Biochemist: The target is a bacterial Tat pathway signal sequence domain protein, or possibly one domain of it, and the binder is a 92-residue minibinder.

Target sequence: MAQDKPAAESAPKEAIDIELNKLEPGNNGCRAFMVMHNGTARTYSNLQLDLVVFDPKGIIVDQLAVDMAPLSAGKTMVKVFEIAGHDCGNFGRVLLNDVLTCKAGDAAVEHCIDLLVPTSRAPIGFIK

Starting binder: SEFEKKYKKLEKKFKKFEKKFGKKNKDFVKNFRKVLNQTKLSYDGEPYVYPKGALAKLKEYSEEADGEEAEEMAELVKELYELIELVEKKFQ

The predicted pose of the binder on its target:
Amino acid sequence: MAQDKPAAESAPKEAIDIELNKLEPGNNGCRAFMVMHNGTARTYSNLQLDLVVFDPKGIIVDQLAVDMAPLSAGKTMVKVFEIAGHDCGNFGRVLLNDVLTCKAGDAAVEHCIDLLVPTSRAPIGFIK
Amino acid sequence: SEFEKKYKKLEKKFKKFEKKFGKKNKDFVKNFRKVLNQTKLSYDGEPYVYPKGALAKLKEYSEEADGEEAEEMAELVKELYELIELVEKKFQ
């Protein structure tokens, strides 16, 4: 005789935490420091994020795709990249719009956008 | 390296275009320079960054262009994509 159990007793929810930790002026733009934590059991060989950048008035000023892989299962990593052609003061918010490519080994992983949890310690927000 | 040779060649072509047609094509020049700079940064560093928004605008401007500058824009965009392909191979 099996008892009906609520969904609340299922396995812990897997998540990939991505924190916009800081923004710093770079030579040709604005350098973004992202602190990633892979709380899933997968090691990602591709994790290409579609990012939309807004100015302080909420107007789109850039869109770029950034691959955050490789990202080993359980790993916390810092990824640093430059957003060319902008001063950091031109940014008001970053949107994680989509995940364009998501692979573990050679296998495509579905619905990776649902795993990503953006946060920010910078003066601007990082939303999904 | 093949990247550095193509980059320098493309940069020179772009500078000539900018002198000749830049006043009439400010948005193309702005977006081309953005992509060129981002491509160099991606080649020199990590992680790989693809400048999706600026590339979409360059395609639009080159497809809408007319006359002598249209051929030159198409050539510049073609060579820019060739340069991007070299960066993408580095990150496969």
């Amino acid at each position: 005789m099996a008892q009906d159990k609520p969904a609340a007793e299922s396995a812990p929810k897997e998540a990939i935490d991505i924190e916009l930790n800081k923004l710093e002026p770079g030579n040709n733009g604005c350098r973004a420091f992202m602190v990633m934590h892979n709380g899933t059991a997968r090691t990602y060989s591709n994790l290409q994020l579609d990012l939309v950048v807004f100015d302080p008035k909420g107007i789109i000023v850039d869109q770029l795709a950034v691959d955050m892989a490789p990202l080993s299962a359980g790993k916390t990593m810092v990824k640093v990249f430059e957003i060319a052609g902008h001063d950091c003061g031109n940014f008001g918010r970053v949107l994680l719009n989509d995940v364009l490519t998501c692979k573990a080994g050679d296998a495509a992983v579905e619905h990776c956008i649902d795993l990503l949890v953006p946060t920010s310690r910078a003066p601007i927000g990082f939303i999904k | 390296s093949e990247f550095e040779k193509k980059y320098k060649k493309l940069e020179k072509k772009f500078k000539k275009f900018e002198k000749k047609f830049g006043k009439k094509n400010k948005d193309f020049v702005k977006n081309f320079r953005k992509v060129l700079n981002q491509t160099k940064l991606s080649y020199d560093g990590e992680p790989y960054v693809y400048p999706k928004g600026a590339l979409a605008k360059l395609k639009e401007y080159s497809e809408e262009a007319d006359g002598e500058e249209a051929e030159e824009m198409a050539e510049l965009v073609k060579e820019l994509y060739e340069l991007i392909e070299l960066v993408e191979k580095k990150f496969q």

How does this design sit?

Structural biologist: Every structure and outcome here is a computed prediction, with no measurement behind it. A binder loop and the start of helix 3 run along a target strand, making backbone hydrogen bonds from Y48 to target D67, Y50 to target A65, and K52 and G53 to target Q63. Binder P47 and V49 rest against a hydrophobic patch formed by target L64, V66 and F81. From helix 2, binder K34, Q38 and L41 reach target D62, E82, A84 and H86.

Biochemist: Binder L41, in helix 2, lies against target E82. What does L41K do?

Structural biologist: The mutant ranks worse. Lysine forms a salt bridge with E82, but binder Q38 loses its hydrogen bonds to the target backbone, and binder K34 trades target H86 for the backbone of A84. The new charge pair probably doesn't repay that disturbance.

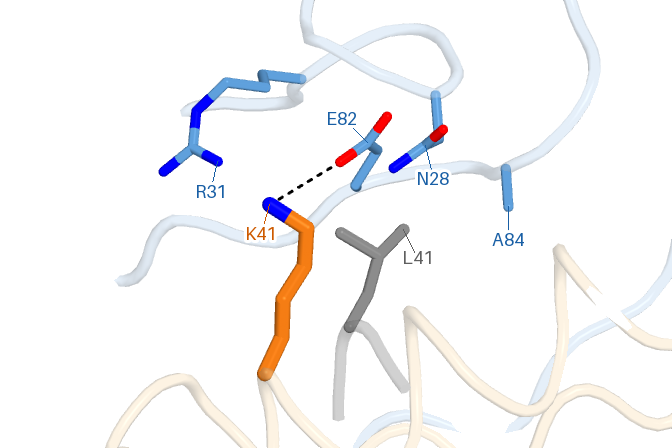
L41K beside target N28, R31, E82 and A84, with the old side chain gray, the new one orange and target residues blue. Only one of the repeated predictions is pictured each time, with dashes for its possible hydrogen bonds; some don't hold up in repeat predictions, and the text doesn't count them.

Biochemist: Binder E46, in the loop, only grazes target V80 and F81. How about E46P?

Structural biologist: Predicted affinity increases greatly, and this mutant becomes the parent. Proline merely brushes V80, so contacts don't explain the gain. Its ring may hold the loop in a shape suited to the target, and removing a negative charge near an acidic surface could also help.

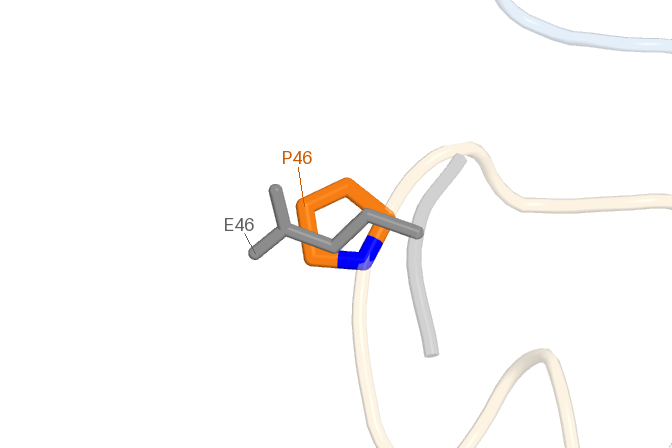
E46P, with no target residue near enough to be drawn.

Biochemist: Binder Y50 pairs with target A65 through the backbone. And if Y50F removes its hydroxyl?

Structural biologist: The modelled interaction gets much weaker. Phenylalanine keeps the backbone bond and even adds contact with A65, so the contacts leave this loss unexplained.

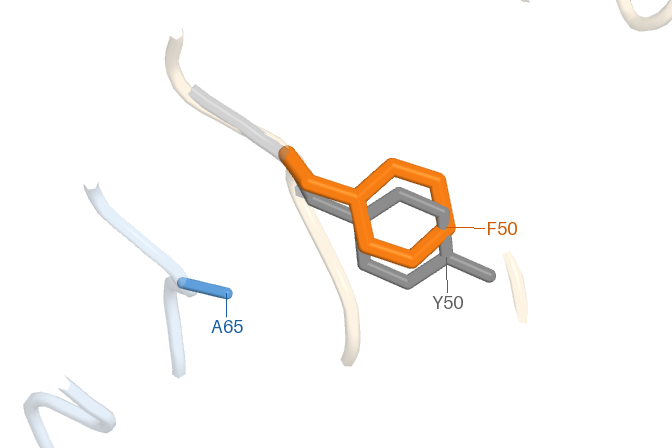
Y50F next to target A65.

Biochemist: In helix 2, binder Q38 hydrogen-bonds to the backbone of target E82 and A84 and leans on A84. What happens with Q38R?

Structural biologist: It ranks far worse, and the prediction cannot place the binder reliably. Glutamine's amide can both donate and accept hydrogen bonds, which suits exposed backbone. Arginine is larger and only donates, so it probably cannot substitute.

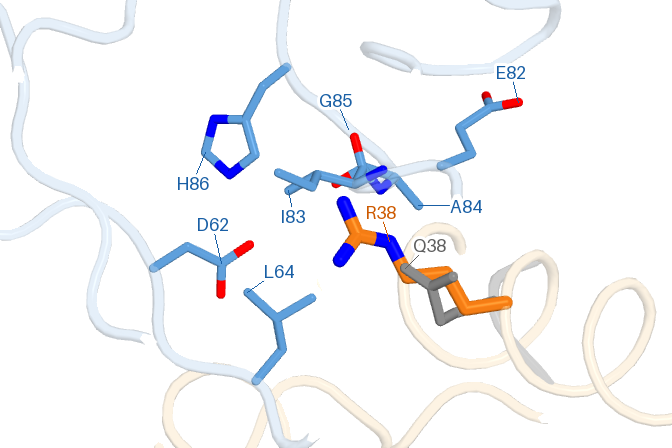
Q38R laid onto the parent's pose, with target D62, L64 and E82 through H86.

Biochemist: Binder G53, early in helix 3, makes a backbone bond with target Q63. What about G53N?

Structural biologist: That is predicted to destabilize the complex severely, leaving no trustworthy pose. Glycine may let the backbones approach closely, in a way that asparagine hinders.

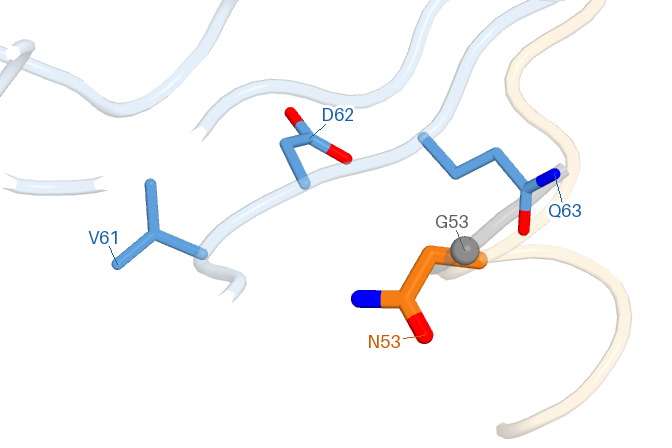
G53N near target V61, D62 and Q63.

Biochemist: Back at binder Q38, with its bonds to the backbone of target E82 and A84, how does Q38K fare?

Structural biologist: Far worse than the parent, and its placement is uncertain. Lysine is slimmer than arginine but also only donates hydrogen bonds, which supports the idea that the neutral amide matters.

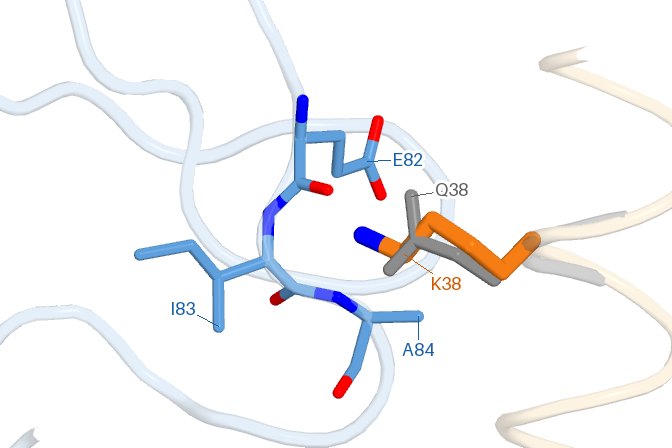
Q38K superposed on the parent's pose, with target E82, I83 and A84.

Biochemist: The parent's P46 just brushes target V80. What does P46A give?

Structural biologist: Predicted affinity decreases. Alanine makes no lasting target contact, and binder P47 slips off target V66. Since alanine is uncharged too, proline's benefit seems to go beyond charge removal, plausibly to shaping the loop.

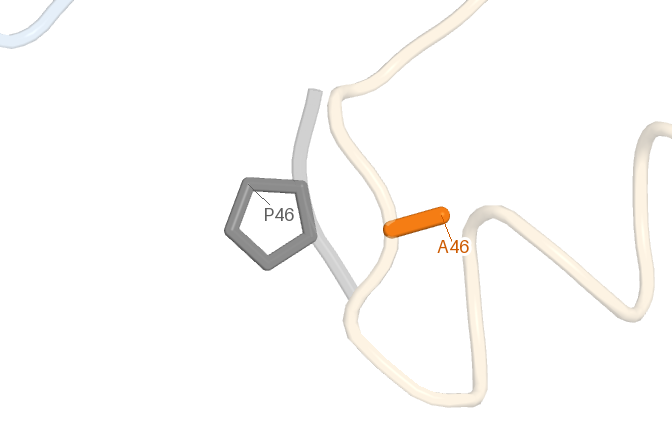
P46A, with no target residue within drawing range.

Biochemist: Binder L41 still rests on target E82. What does L41K do now that the parent carries P46?

Structural biologist: The modelled interaction weakens here too. The salt bridge to E82 forms and binder Y48 gains contact with target D67, but binder Q38 loses its bond to E82's backbone, K34 again swaps target H86 for A84, and N37 leaves target N28. Lysine appears to unsettle its helix 2 neighbors in both backgrounds.

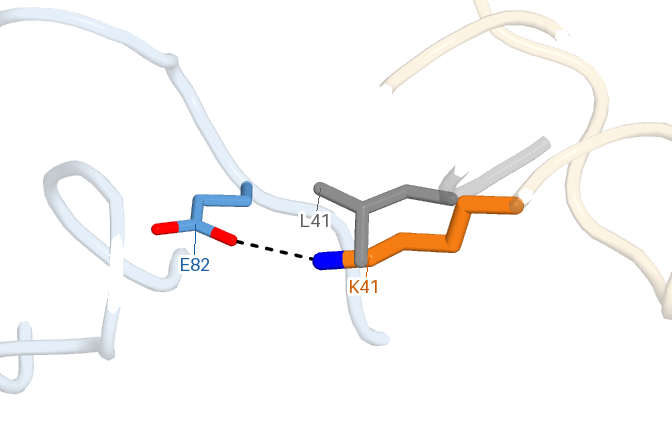
L41K in the P46 background, beside target E82.

Biochemist: Binder G53 offers only its backbone to target Q63. What comes of G53Q?

Structural biologist: This mutant ranks worse. Glutamine keeps that bond, adds one to the backbone of target V61, and lies against D62 and Q63. Binder K52 gains contacts as well, while N37 loses target N28. A long, flexible side chain can apparently be accommodated, but perhaps with strain that outweighs the additions.

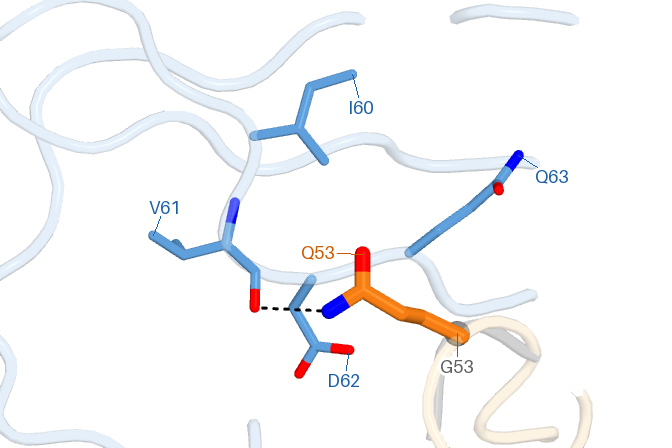
G53Q alongside target I60, V61, D62 and Q63.

Biochemist: Suppose L41G removes the binder side chain that lies on target E82.

Structural biologist: The ranking is about unchanged, and the parent stays. Glycine has no persistent target contact, so leucine's contribution seems small. The lysine penalty probably reflects what lysine introduces more than the loss of leucine.

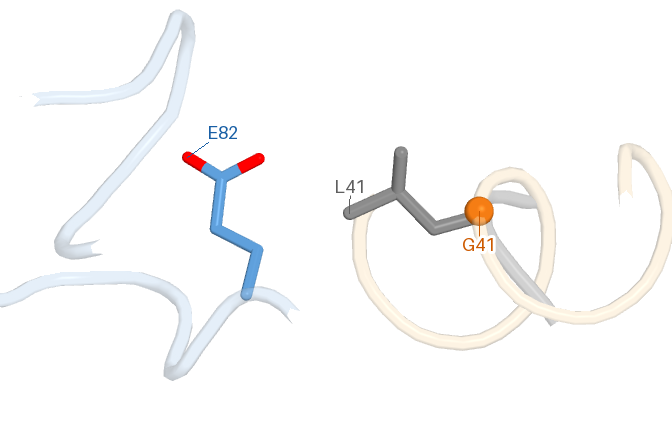
L41G opposite target E82.

Biochemist: Binder K34, in helix 2, forms a salt bridge with target D62, hydrogen-bonds to H86 and touches A84. What about K34N?

Structural biologist: Predicted affinity drops sharply. Asparagine keeps only the A84 contact, while binder Q38 loses its hold on A84 and L41 leaves target E82. Lysine's reach and charge probably anchor this stretch of helix.

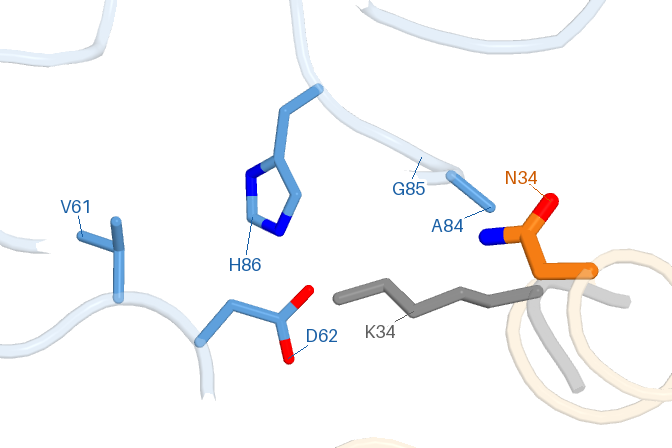
K34N with target V61, D62, A84, G85 and H86.

Biochemist: What if G53V replaces the binder glycine that pairs with target Q63?

Structural biologist: The mutant ranks far worse, with no dependable binding arrangement. Valine and asparagine both carry their bulk nearer the backbone than glutamine does, which may be why they cost more in this close approach.

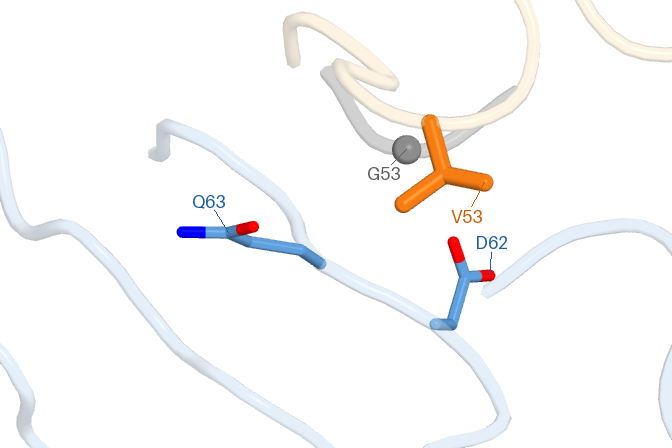
G53V near target D62 and Q63.

Biochemist: And K34S, at the binder lysine that reaches target D62, A84 and H86?

Structural biologist: It is predicted to destabilize the complex. Serine retains only the A84 contact, and binder Q38 loses its bonds to the target backbone. Both short, neutral replacements give up D62 and H86, though the contacts don't explain why serine costs less.

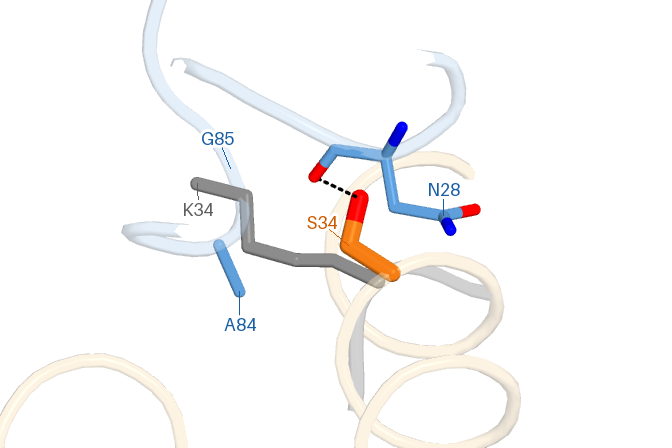
K34S with target N28, A84 and G85, the parent binder laid onto the mutant's pose.

Biochemist: Binder N37, also in helix 2, touches target N28 in a loop. How does N37H compare?

Structural biologist: It ranks about level with the parent and isn't kept. Histidine preserves the N28 contact and adds a hydrogen bond to target E82, which may gain little over the bonds both groups could make with water.

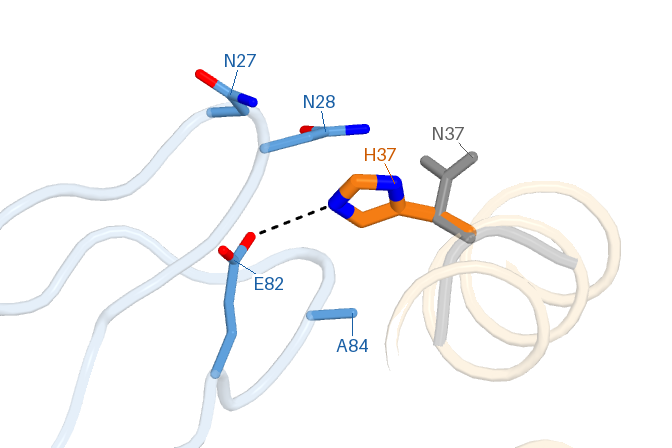
N37H among target N27, N28, E82 and A84.

Biochemist: Returning to binder P46 and its light touch on target V80, what does P46L do?

Structural biologist: The modelled interaction becomes far weaker. Leucine settles against target E82, while binder P47 loses target V66, K34 loses A84 and N37 loses N28. As with alanine, the loop probably misses proline's constraint, and the added bulk may shift the binder further.

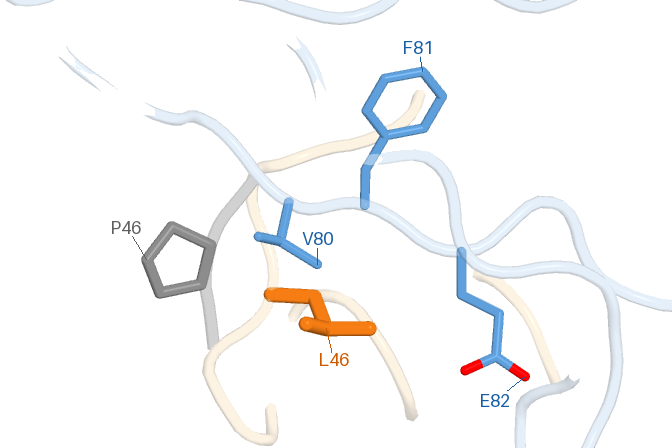
P46L with target V80, F81 and E82, the parent binder laid onto the mutant's pose.

Biochemist: In helix 3, binder K52 forms a salt bridge with target D50 and meets Q63 through both backbone and side chain. What about K52R?

Structural biologist: Predicted affinity goes down. Arginine keeps those interactions and spreads onto target A65 and L100, while binder N37 loses target N28. The contacts give no clear cause, though the broader side chain might nudge the binder out of position.

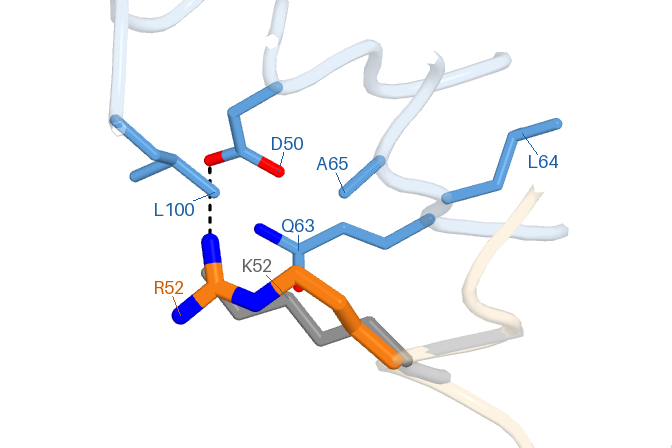
K52R surrounded by target D50, Q63, L64, A65 and L100.

Biochemist: Binder P47, in the loop, sits against target V66, V80 and F81. What follows from P47V?

Structural biologist: This is predicted to stabilize the complex substantially, and it becomes the parent, keeping P46. Valine rests on target K79 and F81, binder Y50 gains contact with target A65, and N37 leaves target N28. Valine favors an extended backbone, so it may help the loop lie along the target strand.

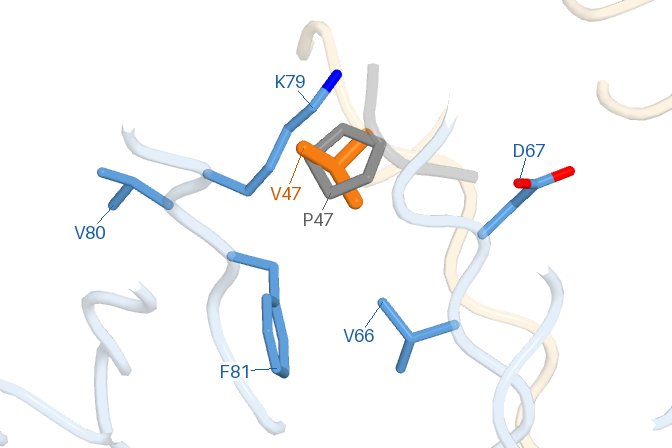
P47V with target V66, D67, K79, V80 and F81.

Biochemist: Binder Y50 now both pairs with target A65 and lies against it. What does Y50V do?

Structural biologist: Predicted affinity holds about steady, so tyrosine stays. Valine keeps the backbone bond without the side-chain contact. Binder L41 gains target A84, K52 gains L64, and K34 exchanges H86 for A84's backbone. Neither ring nor hydroxyl seems essential in this parent, so the earlier phenylalanine result remains puzzling.

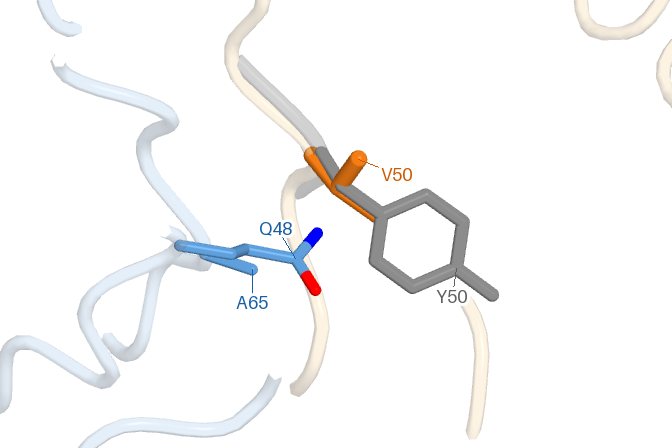
Y50V near target Q48 and A65.

Biochemist: Binder Y48, in the loop, makes a backbone bond with target D67. How does Y48H come out?

Structural biologist: It ranks better and is carried forward. Histidine makes the same backbone bond, so the contacts reveal no cause. A smaller polar ring that can take a positive charge may suit the neighboring aspartate.

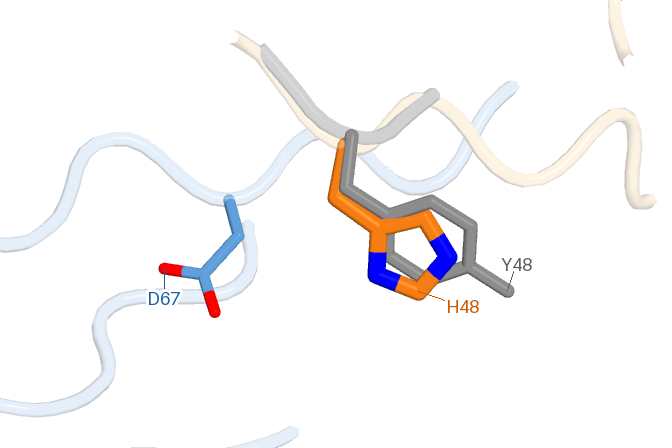
Y48H beside target D67.

Biochemist: Which design is best overall?

Structural biologist: The one combining E46P, P47V and Y48H. It ranks far better than the start, and its interface is predicted with confidence.

Final binder: SEFEKKYKKLEKKFKKFEKKFGKKNKDFVKNFRKVLNQTKLSYDGPVHVYPKGALAKLKEYSEEADGEEAEEMAELVKELYELIELVEKKFQ

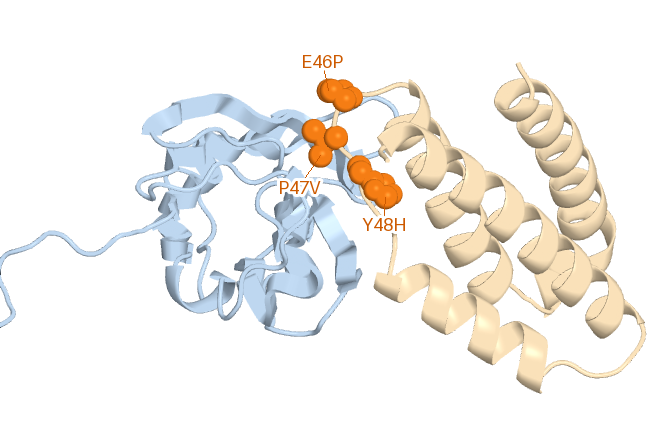
The final complex, with the target pale blue, the binder pale orange and the side chains that differ from the start as orange spheres.

Biochemist: So what does this target want from a binder?

Structural biologist: The predictions favor backbone pairing with target Q63, A65 and D67, supplied by binder positions 48, 50, 52 and 53. In the loop they prefer proline at 46, valine at 47 against target K79 and F81, and histidine at 48. Binder V49 covers target L64, V66 and F81, though no mutant tests it. Position 50 takes tyrosine or valine, while phenylalanine fares poorly in the parent where it appears.

Around that core, they favor lysine at binder 34 for target D62 and H86, glutamine at 38 for the backbone of target E82 and A84, lysine at 52 for target D50, and glycine at 53. They disfavor short neutral residues at 34, positive charges at 38 or 41, alanine or leucine at 46, arginine at 52, and every side chain tried at 53. Extra contacts or a new salt bridge are no guarantee of higher predicted affinity, and the gains here all come from the loop leading into the backbone pairing.